Shaping a nanobody against MIX23

The surface this nanobody covers on the protein MIX23 is mostly helical. It has a hydrophobic patch of valine, isoleucine, methionine, leucine and alanine, with polar and charged side chains nearby, and it takes in part of the N-terminal loop. Every structure and binding verdict here comes from computation, with no experiment behind it.

The target sequence: MAAPSGSVNCEEFAEFQELLKVMRTIDDRIVHELNTTVPTASFAGKIDASQTCKQLYESLMAAHVSRDRVIKNCIAQTSAVVKSLREEREKNLDDLTLLKRLRKEQTKLKWMQSELNVEEVVNDRSWKVFNERCRVHFKPPKNE

The starting nanobody: EVQLVESGGGLVQAGGSLRLSCVASGIGADLQVVAWYRQPPGNERDWVATIVLGFSTYADSVKGRFTVSRDNAKNTLYLQMNSLEPEDTATYYCWDVDRQIWGQGTLVTVSS

Co-folded model of the target and the binder:
């Protein structure tokens, strides 16, 4: 457990969004390997391609799970702040500062929730490339 | 509980090299998705590099000079810093993305 000065947090939407941008560049790296290394491994033999595709699958899963966790954690934290501000505002209906802060946090929450839609698009694009390059070499585990 | 400890910081002259370590300890500790950040004195934290298993990305300011690597057997992440410049002076932190925990930081001072 550590809390260094200037740590990444969910209070600043710009910092949250920049973190996601940085993490999403990992998908670009994986897609590059899919388009370059998998064709080369196919010439070297099917076992090399199968092992390469397994590693790329695990890396893609790790990246997507981590981004999903970051987004959902910040949504949960911001939702808790919105709930707390609603309860406080009910006690202080004339407090315009509380109203402005509540609306700011509600807007931030909506922006964070919209990042899940961006994730769906990014994830779908990465998985389409993975399937195109790896379907003959590696079969992902089925959901059961 | 998992803890991260950075080490390897110190004073080095411009053009020199340092290797930082980020060691994870505790039950279930592993380092799969980790970022390096740095905070220059009196400034905001800057992203340096991210690693996801075997894939890494770097900030433009350090690309070609810094390299991240992992030793899974030791639960350790390394940041190799070459061709250091005074602008690299900062406290360096590792951040476990999945657990959302930070290390305590290690200070790097690059003198001209």
């Amino acid at each position: 457990m550590a809390a260094p000065s200037g740590s990444v947090n969910c209070e600043e939407f710009a910092e949250f969004q920049e973190l996601l941008k940085v993490m999403r560049t990992i998908d670009d790296r994986i897609v590059h390997e899919l388009n370059t290394t998998v064709p080369t491994a196919s010439f070297a033999g099917k076992i090399d391609a199968s092992q390469t595709c397994k590693q790329l699958y695990e890396s893609l899963m790790a990246a997507h799970v981590s981004r999903d966790r970051v987004i959902k954690n910040c949504i949960a934290q911001t939702s808790a702040v919105v709930k707390s501000l609603r309860e406080e505002r009910e006690k202080n209906l004339d407090d315009l500062t509380l109203l402005k802060r509540l609306r700011k946090e509600q807007t931030k929450l909506k922006w964070m929730q919209s990042e899940l839609n961006v994730e769906e698009v990014v994830n779908d694009r990465s998985w389409k490339v993975f399937n195109e390059r790896c379907r003959v070499h590696f079969k992902p585990p089925k959901n059961e | 509980e998992v803890q991260l400890v950075e080490s390897g910081g110190g004073l080095v002259q411009a053009g020199g090299s340092l290797r930082l370590s980020c060691v994870a300890s505790g039950i279930g500790a592993d380092l799969q998705v980790v970022a390096w950040y740095r905070q220059p004195p009196g400034n905001e934290r800057d992203w340096v590099a991210t690693i996801v298993l075997g894939f890494s990305t770097y900030a433009d300011s350090v690309k070609g000079r810094f390299t991240v690597s992992r030793d899974n057997a030791k639960n350790t992440l390394y940041l190799q810093m070459n061709s250091l410049e005074p602008e690299d002076t900062a406290t360096y932190y590792c951040w476990d993305v999945d657990r959302q925990i930070w290390g305590q930081g290690t200070l790097v001072t690059v003198s001209s």

Numbering runs sequentially along each chain and follows no antibody scheme. At the outset, the binder's CDR2 lays V52, L53, F55 and T57 against the helices, while D98 in CDR3 pairs with the target's R69. This design is the current lead until a mutant beats it, and each mutant is built on, and compared with, the current lead.

What happens with S to L at position 56 and T to H at position 57, both in CDR2? The result is a large predicted loss. The original T57 hydrogen-bonds to the target's T25 and leans on its I26 and R29, which S56 only grazes. The mutant cannot be placed reliably on the target, so crowding by the two bigger side chains is only a guess.

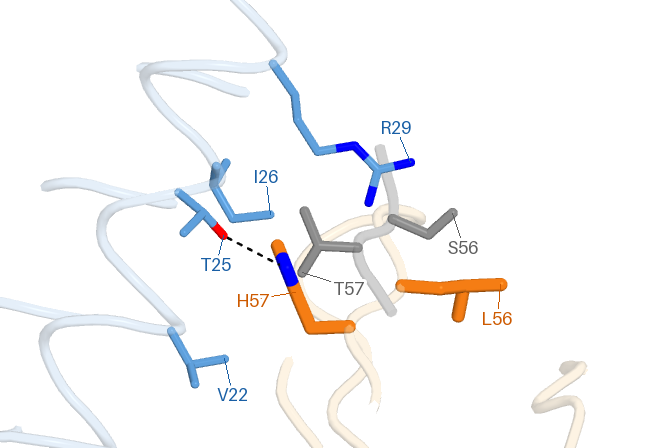
T to H at 57 and S to L at 56, with old side chains in gray, new ones in orange, and target V22, T25, I26 and R29 in blue. Throughout, dashed lines are the polar contacts of just the one model drawn; the description keeps to bonds found in a majority of the models.

How about L to H at position 53, S to P at position 56 and V to I at position 97? This also brings a large predicted loss. In the current lead, L53 lies against the target's E58, S59 and A62, and V97 in CDR3 meets its M23. No dependable bound structure emerges to show which mutation is responsible.

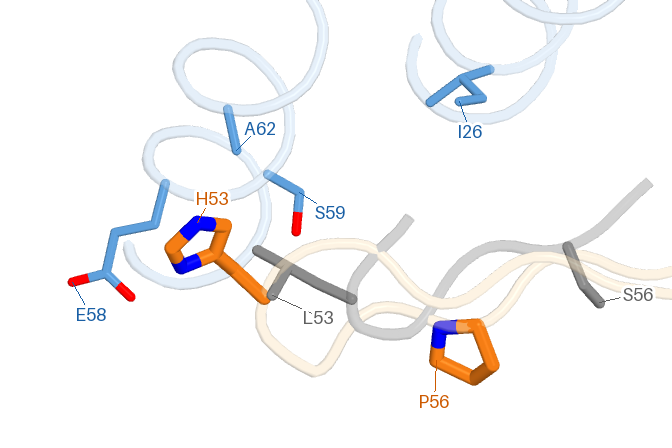
L to H at 53 and S to P at 56, with target I26, E58, S59 and A62.

What does V to L at position 52 do alongside S to A at position 56? The pair gives a predicted loss. The longer leucine keeps valine's contacts with the target's I26, A62 and A63 and adds S59, while the alanine just brushes target R29. Elsewhere, binder V33 loses its hold on target A62 and S66, and binder L53 leaves target E58. Those lost contacts may outweigh the leucine's extra reach.

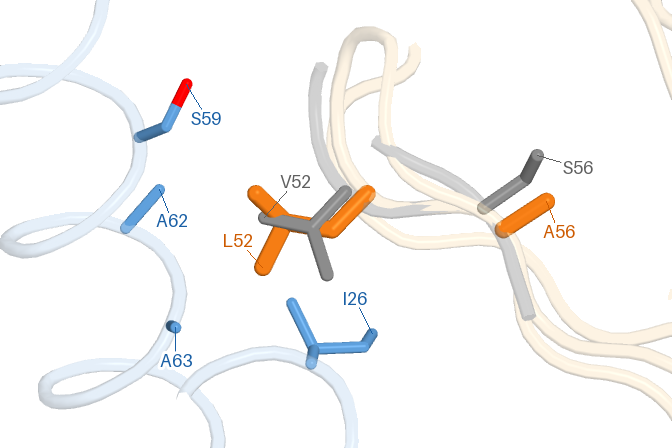
V to L at 52 and S to A at 56, with target I26, S59, A62 and A63.

And if V to L at position 52 comes with L to H at position 53 and T to V at position 57? That is a predicted gain, and all three mutations enter the current lead. L52 again reaches the target's S59. H53 gives up leucine's contacts with target E58 and A62 but hydrogen-bonds to S59, a natural pairing of imidazole and hydroxyl. V57 still touches target T25, though it loses threonine's hydrogen bond and its contacts with I26 and R29. In CDR3, D98 settles against target S66, and Q100 now hydrogen-bonds to target S7. Both L52 and H53 have appeared in losing mutants, so the accompanying mutations evidently matter, and none can take the credit alone.

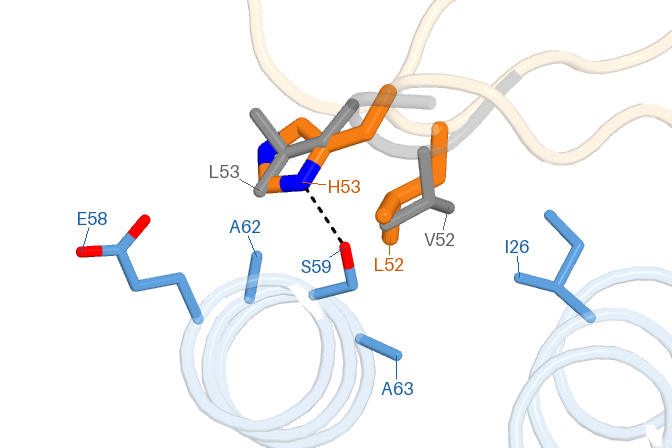
V to L at 52 and L to H at 53, with target I26, E58, S59, A62 and A63.

What comes of V to M at position 34, S to P at position 56 and V to I at position 97? The predicted loss is large. Position 34, in CDR1, makes no lasting target contact either way. P56 forms a backbone hydrogen bond to target R29, and I97 meets target L19 in place of M23. CDR2 picks up other contacts too, but L52 leaves the target's S59, A62 and A63 for M23. The rigid proline may be reshaping that loop.

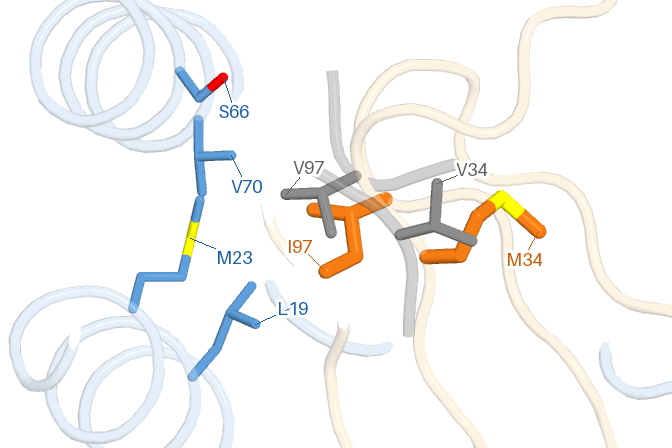
V to I at 97 and V to M at 34, with target L19, M23, S66 and V70.

How does S to P at position 56 fare with Q to D at position 100? It makes for a large predicted loss. The shorter aspartate touches target G6 and lacks glutamine's hydrogen bond to S7. Proline again bonds through its backbone to target R29, and binder F55 exchanges target E33 for I26. Both L52's contact and H53's hydrogen bond with target S59 disappear, which again suggests a displaced CDR2.

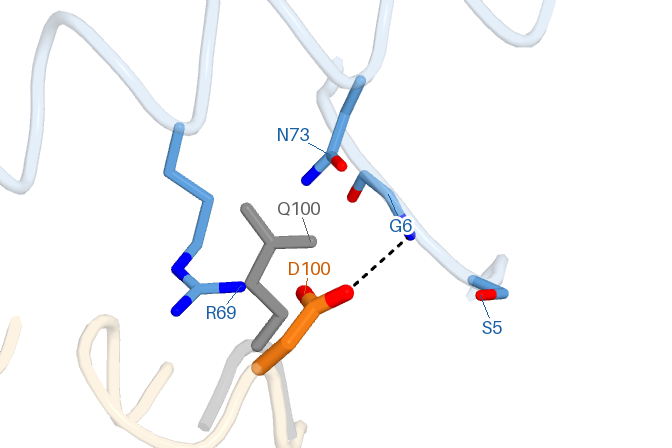
Q to D at 100, with the old binder laid onto the new pose, beside target S5, G6, R69 and N73.

What about F to T at position 55, S to I at position 56 and Q to L at position 100? A large predicted loss follows, with no trustworthy placement of the binder. The F55 ring spans the target's R29, I30, E33, L56 and S59, an area threonine is probably too small to cover. Leucine also cannot make Q100's side-chain hydrogen bond, though the separate costs are unknown.

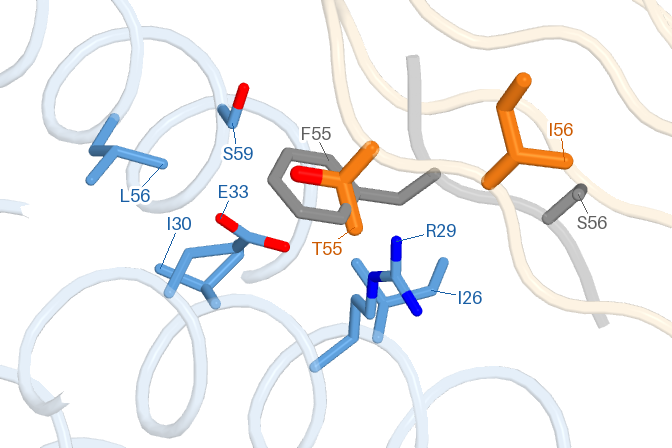
F to T at 55 and S to I at 56, with target I26, R29, I30, E33, L56 and S59.

Where do F to I at position 55, V to M at position 57 and W to Y at position 95 take the design? They take it to a large predicted loss. I55 keeps only the target's R29 and I30, and binder H53 loses its hydrogen bond to target S59. M57 reaches target R29 as well as T25. In CDR3, Y95 hydrogen-bonds to target N9, where tryptophan lay against N9 and L19. The new contacts seem a poor trade for the surface that the two original aromatic side chains covered.

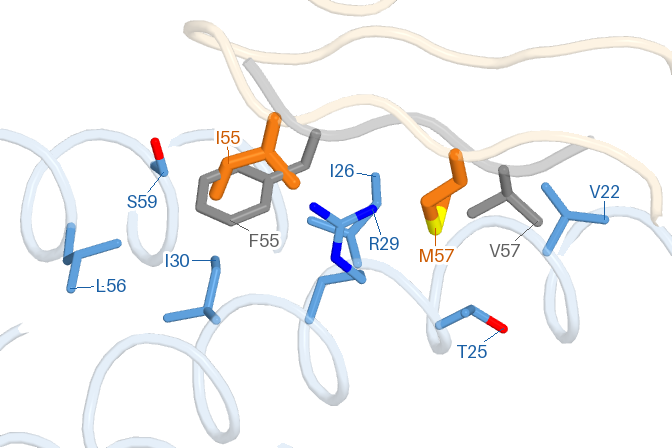
F to I at 55 and V to M at 57, with target V22, T25, I26, R29, I30, L56 and S59.

What is the effect of L to F at position 52, S to G at position 56 and D to E at position 98? The prediction is a large loss, and the bound arrangement is uncertain. Phenylalanine may be too bulky for leucine's place beside the target's I26, A62 and A63. Glutamate keeps the charge of D98, but its extra length could upset the hydrogen bond to target S66 and the salt bridge with R69. Glycine may also loosen CDR2.

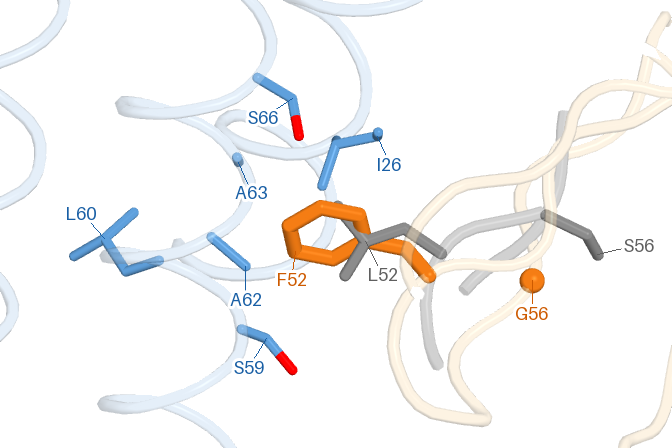
L to F at 52 and S to G at 56, with target I26, S59, L60, A62, A63 and S66.

What if S to P at position 56 and V to I at position 97 are the only mutations? They still produce a large predicted loss, so the earlier mutation at 34 is not needed for one. I97 keeps valine's contact with target M23, and P56 makes its backbone bond to target R29. Although binder H53 and F55 add contacts, L52 slips off target S59 and A62, and H53 loses its hydrogen bond. The disturbance appears to center on CDR2.

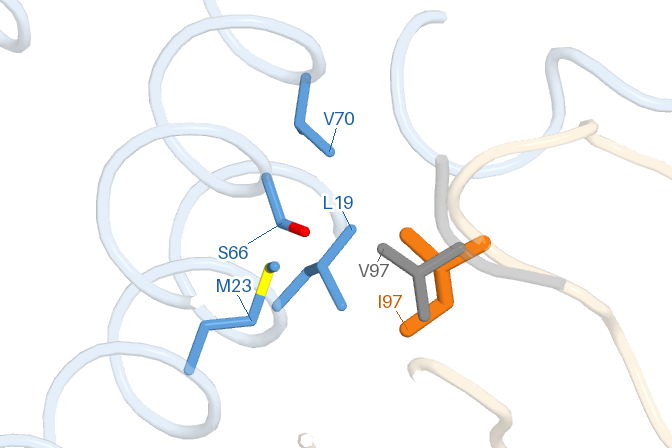
V to I at 97, with target L19, M23, S66 and V70.

How do L to S at position 52 and Q to L at position 100 turn out? Together they cause a large predicted loss, and no reliable complex is found. A small polar serine is probably a poor substitute for leucine against the target's I26, A62 and A63. At 100 the swap runs the other way, removing a polar group that bonded to target S7.

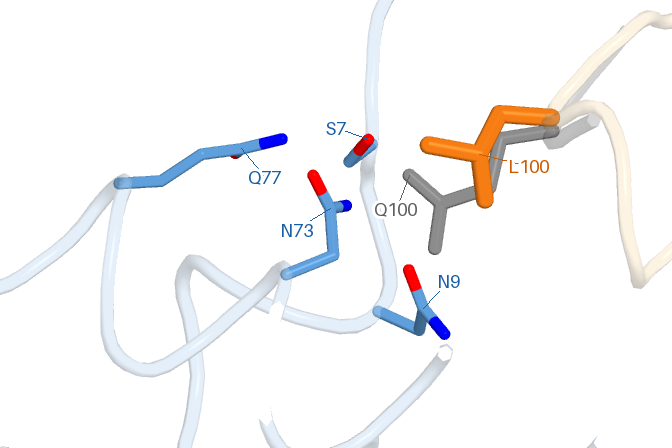
Q to L at 100, with the mutant laid onto the earlier design's pose, beside target S7, N9, N73 and Q77.

What about V to M at position 33 and G to K at position 54? These bring a predicted gain, and both join the current lead. In CDR1, V33 only skimmed the target's S66, whereas the longer, flexible methionine rests against its M23 and S66. In CDR2, glycine had no steady partner, and lysine forms a salt bridge with the target's E33. Binder F55 also gains target I26, while L52 loses target S59. Both mutations plausibly help by reaching underused surface, but their shares cannot be separated.

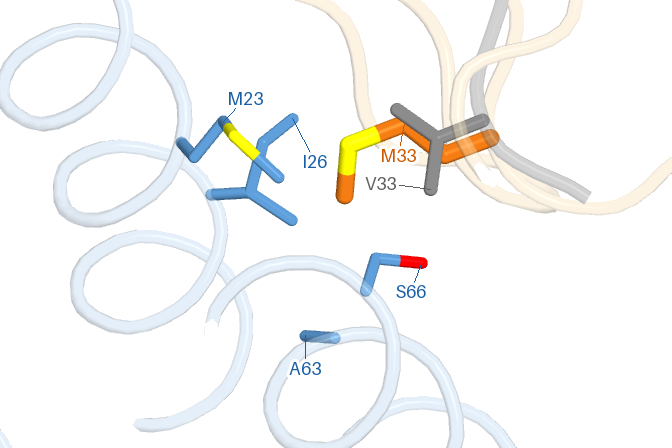
V to M at 33, with target M23, I26, A63 and S66.

What follows from F to L at position 55 and Q to K at position 100? The answer is a large predicted loss, with no convincing bound structure. In the current lead, F55 spreads across the target's I26, R29, I30, E33, L56 and S59, and Q100 hydrogen-bonds to its N73. Leucine may lack the breadth of the flat ring, and lysine puts a charge where a neutral amide was.

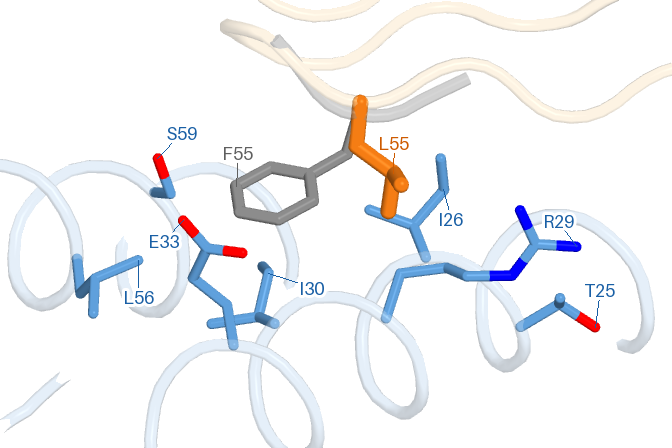
F to L at 55, with the mutant laid onto the earlier design's pose, beside target T25, I26, R29, I30, E33, L56 and S59.

How does the binder respond to D to R at position 30, S to P at position 56 and V to I at position 97? It suffers a large predicted loss. Neither residue at 30, in CDR1, holds a target contact. S56 already makes the backbone bond to target R29 in this lead, so proline adds no new bond. I97 presses on target M23, which valine only brushed, but binder M33 loses that same residue and L52 loses target A62. The isoleucine may be competing with M33 for room.

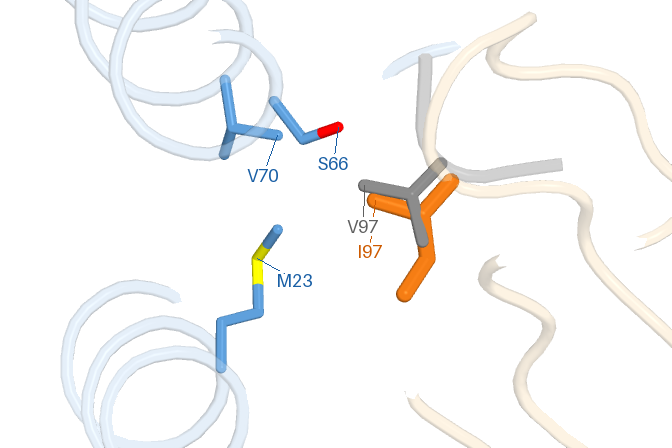
V to I at 97, with target M23, S66 and V70.

And S to P at position 56 and V to I at position 97 together with Q to D at position 100? Here too the predicted loss is large. The backbone bond to target R29 survives, and I97 again takes over target M23 from binder M33. D100 gives up the hydrogen bond to target N73 and only grazes G6 and S7. Binder M33 and H53 pick up target A62, but L52 leaves A62 and A63 for M23, apparently a poorer fit.

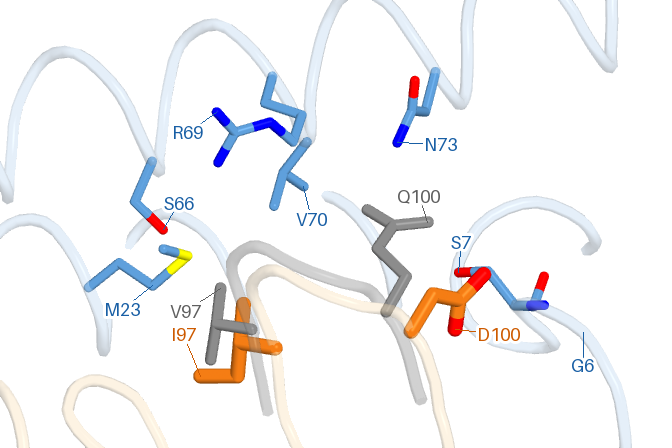
Q to D at 100 and V to I at 97, with target G6, S7, M23, S66, R69, V70 and N73.

The best design overall carries V to M at position 33, V to L at position 52, L to H at position 53, G to K at position 54 and T to V at position 57. It shows a large predicted gain over the start, and its interface is modelled with confidence.

Its sequence: EVQLVESGGGLVQAGGSLRLSCVASGIGADLQMVAWYRQPPGNERDWVATILHKFSVYADSVKGRFTVSRDNAKNTLYLQMNSLEPEDTATYYCWDVDRQIWGQGTLVTVSS

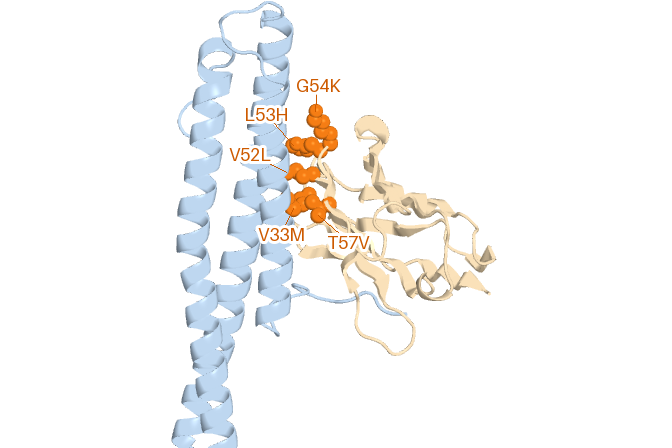
The whole final complex, with the target in pale blue, the binder in pale orange and the side chains that differ from the start as orange spheres.

For this surface of MIX23, the predictions favor a binder anchored by CDR2. That means a medium-sized aliphatic side chain at 52 against the target's I26, A62 and A63, and a broad phenylalanine ring at 55. Around them, the favored combination has histidine at 53 bonding to target S59, lysine at 54 pairing with target E33, and a compact valine at 57 beside target V22, T25 and I26.

Beyond CDR2, they favor methionine at 33 reaching target M23 and S66, aspartate at 98 for target S66 and R69, and a neutral, hydrogen-bonding glutamine at 100. The binder's W47 and W95 cover the target's V22 and L19, while its Y93 and W102 meet the N-terminal loop.

The predictions disfavor shrinking F55, putting serine or phenylalanine at 52, and replacing V97 or Q100. Every mutant that replaces S56 also shows a predicted loss, and where a proline mutant can be placed, L52 always sheds contacts. None of these mutations is tested alone, so the cautions are inferences from combinations. The recurring pattern is that new contacts do not make up for unsettling the fit of CDR2.